Tuning a nanobody against a bacterial acyl-CoA thioester hydrolase

The starting design is a 114-residue nanobody aimed at a bacterial acyl-CoA thioester hydrolase. All structures and binding effects here are computed, and would need experiments to confirm them.

Target sequence: MNSRPMLVEKKIKVNAYDIDVMGIVSNIVYVRWFEDLRFLLLDQFWAYEDMLKLNQSPILSKTEIDYKRPLTILDNPVGELWISDLNKSRWTISIEIKSDGKLVCCGKQTGYFYDMNRKRPVPIPQELLQKYQNCLEESMV

Starting nanobody: DVQLQESGGGLVQAGGSLRLSCAASGSTDDIIAMGWWRQAPGKEREFVARILTTSKITLADSVKGRFTISIDSAENTLALQMNRLKPEDTAVYYCFASNNRIYWGQGTQVTVSS

The two are predicted to dock like this:
């Protein structure tokens, strides 16, 4: 069983403005949904105010997306996001979007942390590493 | 993959000390944490100590003030200094290392006699 540390889940509203001329959700909208899920993760596990106190912010460096099935205005998708890899310098998240139990989109995003005052990359913050490690230990029991 | 080799277990009288060691080899650059869990006869495995790559240390309440965890970066070796040992500390002690998964050593027996 693969663990999904720090998993967050969100019901996604498909809005009329998300729909392209073909009657399906535009590909760029999925990137916005990935961003919404990332903010949900940060809000649950590392409050934005705590990041501001350290003057550190996560920076996205790469996105990979596989579009599996189209969505329409009638769909009620659910997004799930978790940290799938974390080391000294890089974070990797995995995302799955499902509708009616079927995978419609999956993705992976990789990045690092940046110090806004020193204007340079920094190692992954210890509080994030600690929370991730706690999740790993809980899932292995 | 990470391989872990424990050493330093044994028999000691209550109030005594032992130092456990754990040598890590293999793909160690990706390790984010190392530490120790223990399992007493008939009990579930329990957390003892952890050190993150950022040097943040966490100890179980039952061992705070008695156990010290450290890492020797020159020898890539994790150590657990156990002082003022009690019979309740009797257990098999397992070293672990983690990246996106957890690797375990084979365990080393610590026995504390009254």
């Amino acid at each position: 069983m693969n663990s999904r540390p720090m998993l967050v889940e969100k019901k996604i509203k498909v809005n009329a403005y998300d729909i392209d001329v073909m009657g399906i959700v535009s590909n760029i909208v999925y990137v916005r949904w990935f961003e919404d899920l990332r903010f949900l993760l940060l809000d649950q596990f590392w409050a934005y105010e705590d990041m501001l106190k350290l003057n550190q912010s996560p920076i996205l460096s790469k996105t990979e997306i596989d579009y599996k099935r189209p969505l329409t205005i009638l769909d009620n998708p659910v997004g799930e996001l978790w940290i799938s890899d974390l080391n000294k310098s890089r974070w990797t998240i995995s995302i799955e979007i499902k509708s009616d139990g079927k995978l419609v989109c999956c993705g992976k995003q990789t990045g690092y942390f940046y110090d806004m005052n020193r204007k340079r990359p920094v190692p992954i913050p210890q509080e994030l590493l600690q929370k991730y490690q706690n999740c790993l230990e809980e899932s292995m029991v | 993959d990470v391989q872990l080799q424990e050493s330093g277990g044994g028999l000691v009288q209550a109030g005594g000390s032992l130092r456990l060691s754990c040598a890590a080899s293999g793909s160690t650059d990706d390790i984010i944490a190392m530490g120790w869990w223990r399992q007493a006869p008939g009990k579930e495995r329990e957390f003892v100590a952890r050190i993150l790559t950022t040097s943040k240390i966490t100890l179980a309440d039952s061992v705070k003030g008695r156990f010290t965890i450290s890492i020797d970066s020159a020898e890539n070796t994790l150590a657990l200094q156990m002082n003022r040992l009690k019979p309740e500390d009797t257990a098999v002690y397992y070293c672990f290392a983690s990246n996106n998964r957890i690797y375990w050593g084979q365990g080393t027996q610590v026995t504390v006699s009254s």

Numbering runs sequentially along each chain, with no antibody scheme. The nanobody sits against a target helix spanning Q126 to E137 and a neighboring strand and loop, S84 to K88. CDR1 lays I32 between helix and loop, CDR2 follows the helix and sets R50 against target E137, and CDR3 stretches from target D85 to M140. Each design mutates the best one so far, called the reference.

1. Problem: In CDR3, F96 grazes target Q133 and E137, and N100 rests on target D85. Is predicted binding worse or better with F96L and N100F? Solution: Far worse. No reliable pose emerges. A phenyl ring may be a poor neighbor for acidic D85, though F96L could be equally responsible.

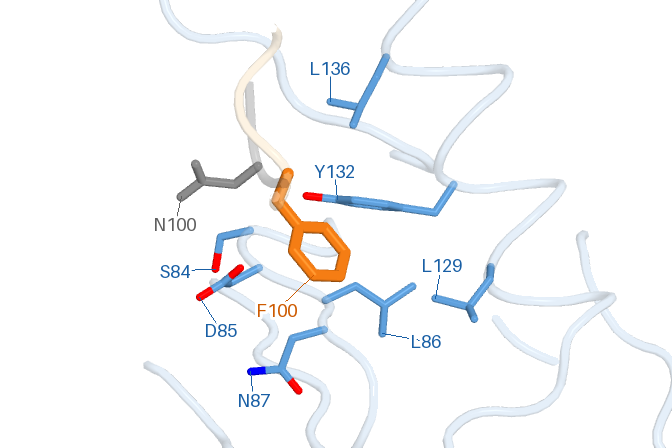
N100F, overlaid on the reference pose near target D85, N87 and Y132, with the old side chain gray, the new one orange and target residues blue. Each close-up shows one of several predicted models, with close polar atoms joined by dashes; some don't hold up in repeat predictions, and the text doesn't count them.

2. Problem: T53 in CDR2 leans on target K88, and N100 on target D85. Do T53G and N100S leave predicted binding unchanged? Solution: No, it goes down. G53 finds no steady partner, and S100 only brushes the target around D85. The binder's T54 and K56 also release target Q126, so the loss probably reflects contacts shed without replacement.

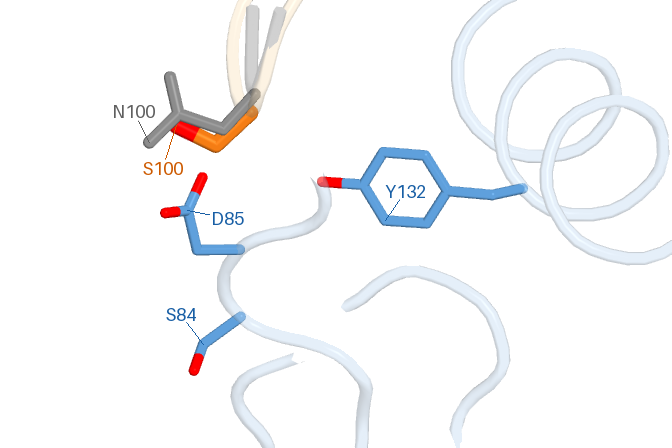
N100S beside target S84, D85 and Y132.

3. Problem: N99 in CDR3 skims target Y132 and L136, next to N100 on D85. Which way does computed affinity move with N99D and N100S? Solution: Nowhere much, so the reference stays. D99 remains peripheral and S100 still rests on D85, suggesting serine can stand in for asparagine. F96 gains target M140 while I102 loses E137.

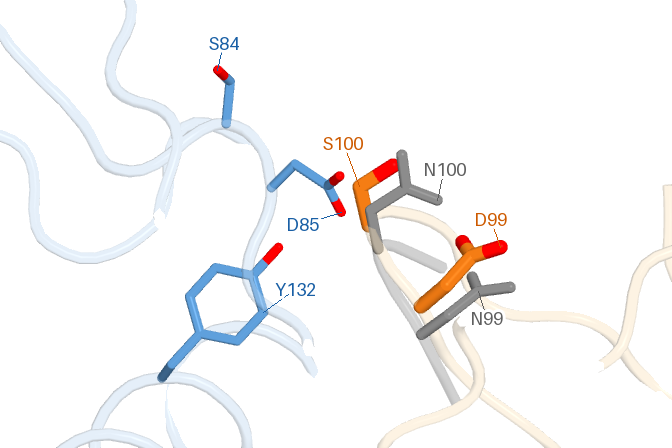
N99D and N100S with target S84, D85 and Y132.

4. Problem: T58 in CDR2 grazes target Q130, and S98 in CDR3 hydrogen-bonds to target Q133. Would T58N and S98N hurt the modelled grip? Solution: Yes, severely, leaving no trustworthy pose. Asparagine can hydrogen-bond too, but may be too long for serine's spot against the helix. T58N could also contribute.

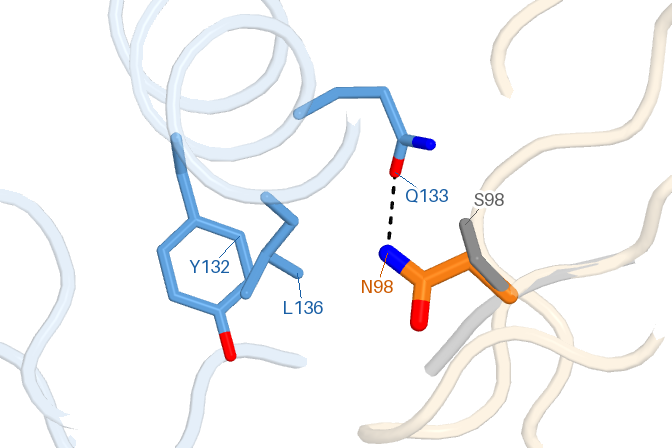
S98N near target Y132, Q133 and L136.

5. Problem: L52 in CDR2 lies against target Q130 and Q133, and N100 against D85. Is predicted binding worse or better with L52I and N100D? Solution: Much worse. The complex cannot be placed with confidence. Repulsion between the new aspartate and target D85 is a plausible cause, although it is not tested alone.

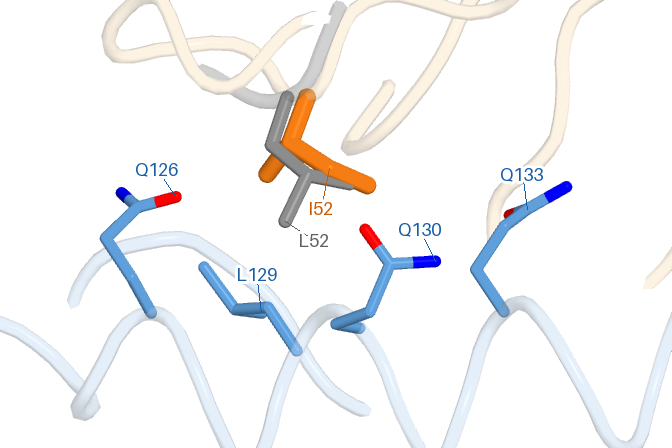
L52I among target Q126, L129, Q130 and Q133.

6. Problem: I31 in CDR1 has no steady target contact, and N99 only skims target Y132 and L136. Do I31F and N99L leave expected binding unchanged? Solution: No, it goes up, and both mutations enter the reference. F31 still has no steady partner, while L99 adds a faint touch on target L86. Leucine may suit these nonpolar neighbors, but such light contacts hardly explain the gain.

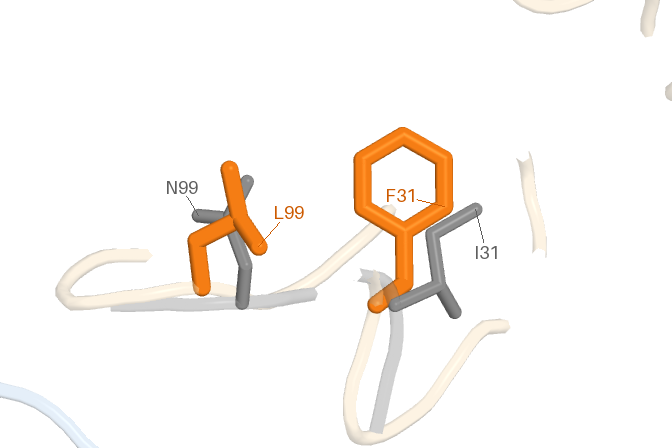
I31F and N99L, with no target residue close enough to draw.

7. Problem: T54 in CDR2 touches and hydrogen-bonds to target Q126, while F96 grazes Q133 and E137. Where does computed affinity go with T54I and F96Y? Solution: Sharply downward, with no dependable pose. Isoleucine lacks threonine's hydrogen-bonding hydroxyl. Still, this is the second collapse involving F96, so that ring may matter more than its contacts suggest.

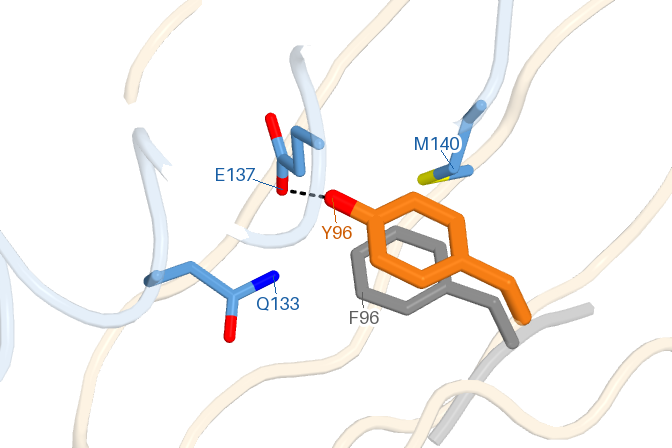
F96Y near target Q133, E137 and M140.

8. Problem: I32 nestles against target N87, L129 and Y132, and L52 against Q130 and Q133. Would I32F and L52I hurt the predicted grip? Solution: Yes, they would weaken it. F32 adds target Q133, I52 adds L129, and D29 gains a backbone hydrogen bond to target K88. The hydrogen bonding to target Q126 shifts from T54 to T53 and S55. The bulkier ring may be nudging the loops into a poorer fit despite the extra contacts.

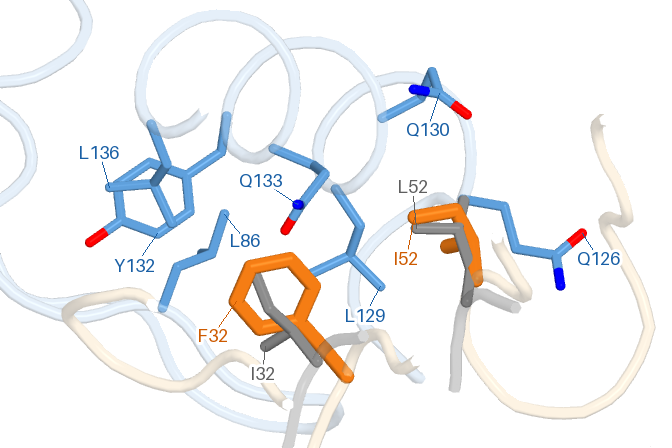
I32F and L52I around target L129, Q130, Y132 and Q133.

9. Problem: D29 in CDR1 brushes target K88, and L52 covers Q130 and Q133. Is modelled binding worse or better with D29E and L52N? Solution: Far worse, and the pose becomes uncertain. D29E preserves the charge, so suspicion falls more on putting a polar amide where a nonpolar side chain meets the helix.

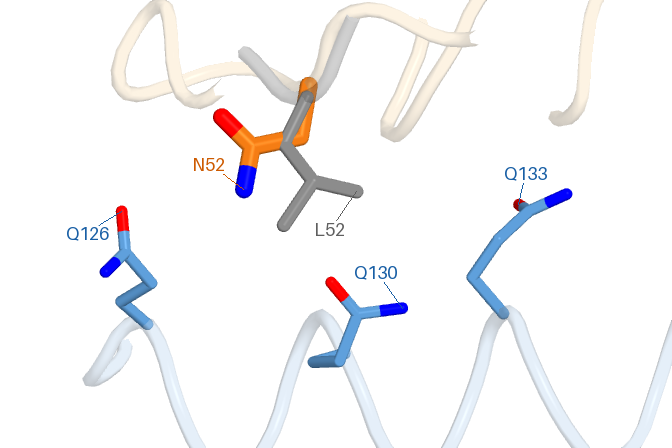
L52N, overlaid on the reference pose by target Q126, Q130 and Q133.

10. Problem: D29 lightly touches target K88, and S98 hydrogen-bonds to Q133. Do D29S and S98F leave predicted binding unchanged? Solution: No, it falls steeply, and no convincing pose remains. Phenylalanine removes the hydroxyl and probably crowds the helix. Losing a negative charge near K88 may add to the damage.

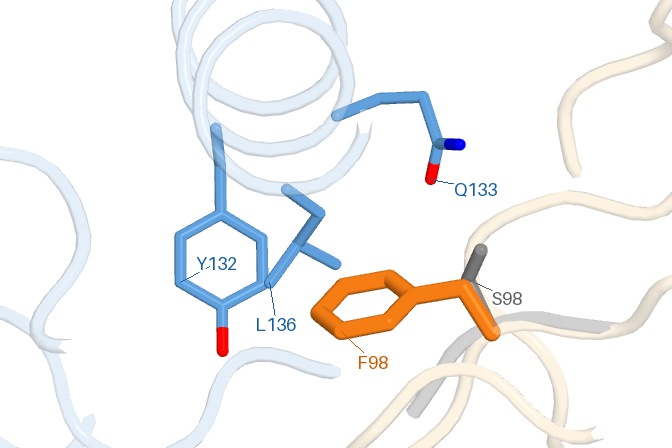
S98F, overlaid on the reference pose by target Y132, Q133 and L136.

11. Problem: R50 lies on target Q133 and forms a salt bridge with E137, while S98 hydrogen-bonds to Q133. Which way does expected affinity move with R50G and S98A? Solution: Far downward, without a reliable pose. Both side chains shrink, so crowding is unlikely. Removing two polar anchors on the helix is the likelier cause.

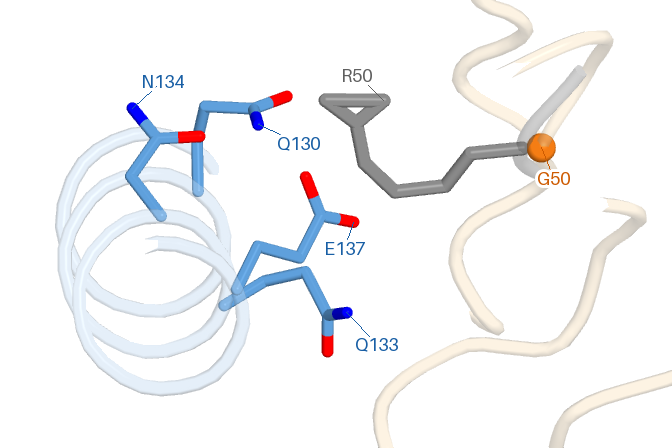
R50G, overlaid on the reference pose by target Q133, N134 and E137.

12. Problem: D29 skims target K88, and I32 sits against N87, L129 and Y132. Would D29T and I32R hurt the modelled grip? Solution: Yes, badly. The nanobody has no clear placement. A long, charged arginine probably fits poorly against L129 and Y132, though every D29 substitution has also accompanied a collapse.

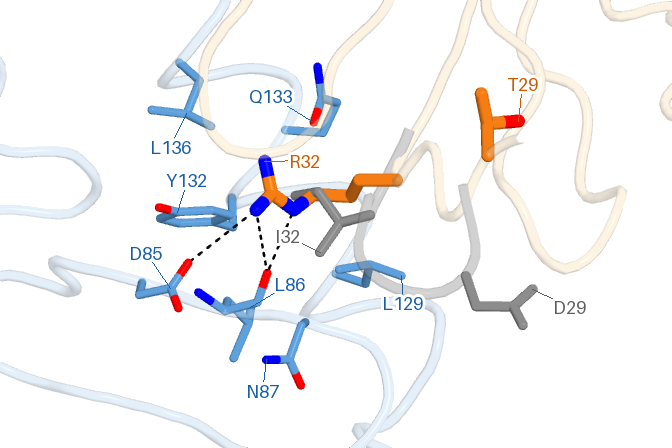
D29T and I32R with target N87, L129 and Y132.

13. Problem: I32 contacts target N87, L129 and Y132, and T53 leans on K88. Is predicted binding worse or better with I32V and T53G? Solution: Far better, and both mutations join the reference. V32 keeps the old partners and adds target L86. The binder's T28, D29, D30 and G53 all gain hydrogen bonds to target K88 involving backbone atoms, while T54 and K56 let go of Q126. Smaller side chains may let the loops close around K88. T53G brought no such bonds in design 2, so its value seems to depend on context.

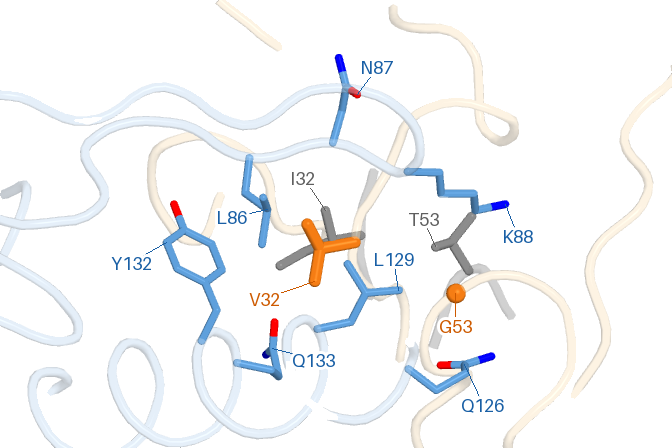
I32V and T53G near target L86, N87, K88, L129 and Y132.

14. Problem: L99 now rests on target N87 and makes a backbone hydrogen bond to Y132, while N100 touches D85 and makes one there. Do L99G and N100S leave computed binding unchanged? Solution: No, it drops heavily, and no credible pose survives. N100S was tolerated in design 3, which points toward glycine stripping away packing and loosening CDR3.

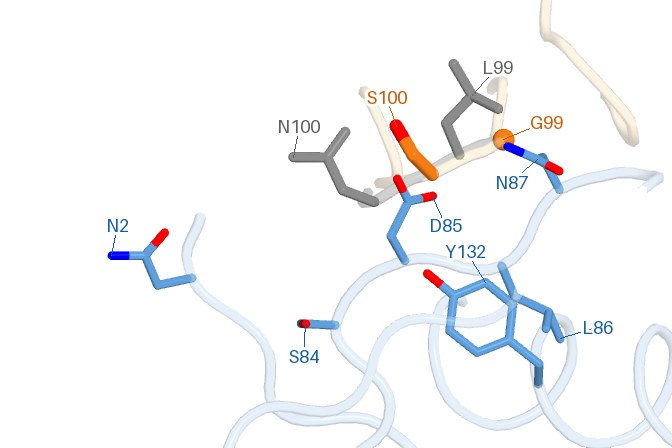
L99G and N100S near target D85, L86, N87 and Y132.

15. Problem: L52 lies across target L129, Q130 and Q133, and N100 holds D85. Where does predicted affinity go with L52V and N100S? Solution: Upward, and both mutations are kept. V52 retains those partners and adds a backbone hydrogen bond to target Q126, while S100 holds D85 and adds one to Y132. Shorter side chains may allow a closer approach, outweighing the hydrogen bonds lost from D29 to target K88 and from K56 to target Q130.

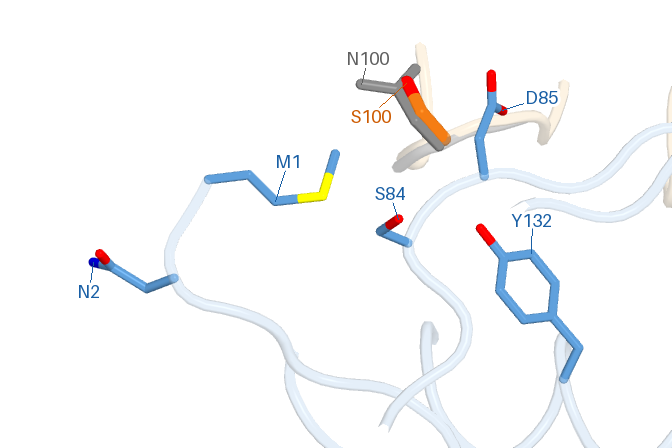
N100S beside target S84, D85 and Y132.

Design 15 is the best overall, carrying I31F, I32V, L52V, T53G, N99L and N100S. It has a confidently modelled interface and is predicted to bind far better than the start.

Final nanobody: DVQLQESGGGLVQAGGSLRLSCAASGSTDDFVAMGWWRQAPGKEREFVARIVGTSKITLADSVKGRFTISIDSAENTLALQMNRLKPEDTAVYYCFASLSRIYWGQGTQVTVSS

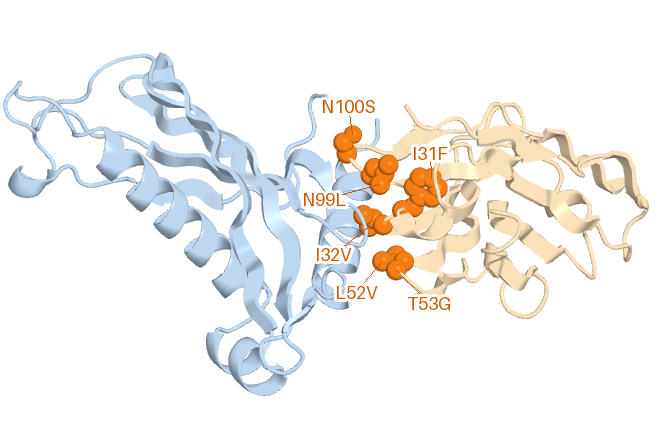
The final complex, with the target pale blue, the nanobody pale orange and mutated side chains as orange spheres.

So what does this target want? Along its helix, the predictions favor keeping R50 opposite target E137 and a small hydroxyl at binder position 98 for target Q133, with the binder's W37, I102 and W104 covering the stretch from L136 to M140. They favor compact nonpolar side chains at binder positions 32 and 52, around target L129. With valine at 32, glycine at 53 appears to help CDR1 and CDR2 gather around target K88. In CDR3, they favor leucine at 99 against target N87 and a small, neutral, polar residue at 100 beside D85.

The predictions disfavor bulk or charge at binder positions 32 and 100, asparagine at 52, glycine at 99, and replacing D29, R50, F96 or S98. Because every mutation arrives with a partner, each of these preferences remains an inference.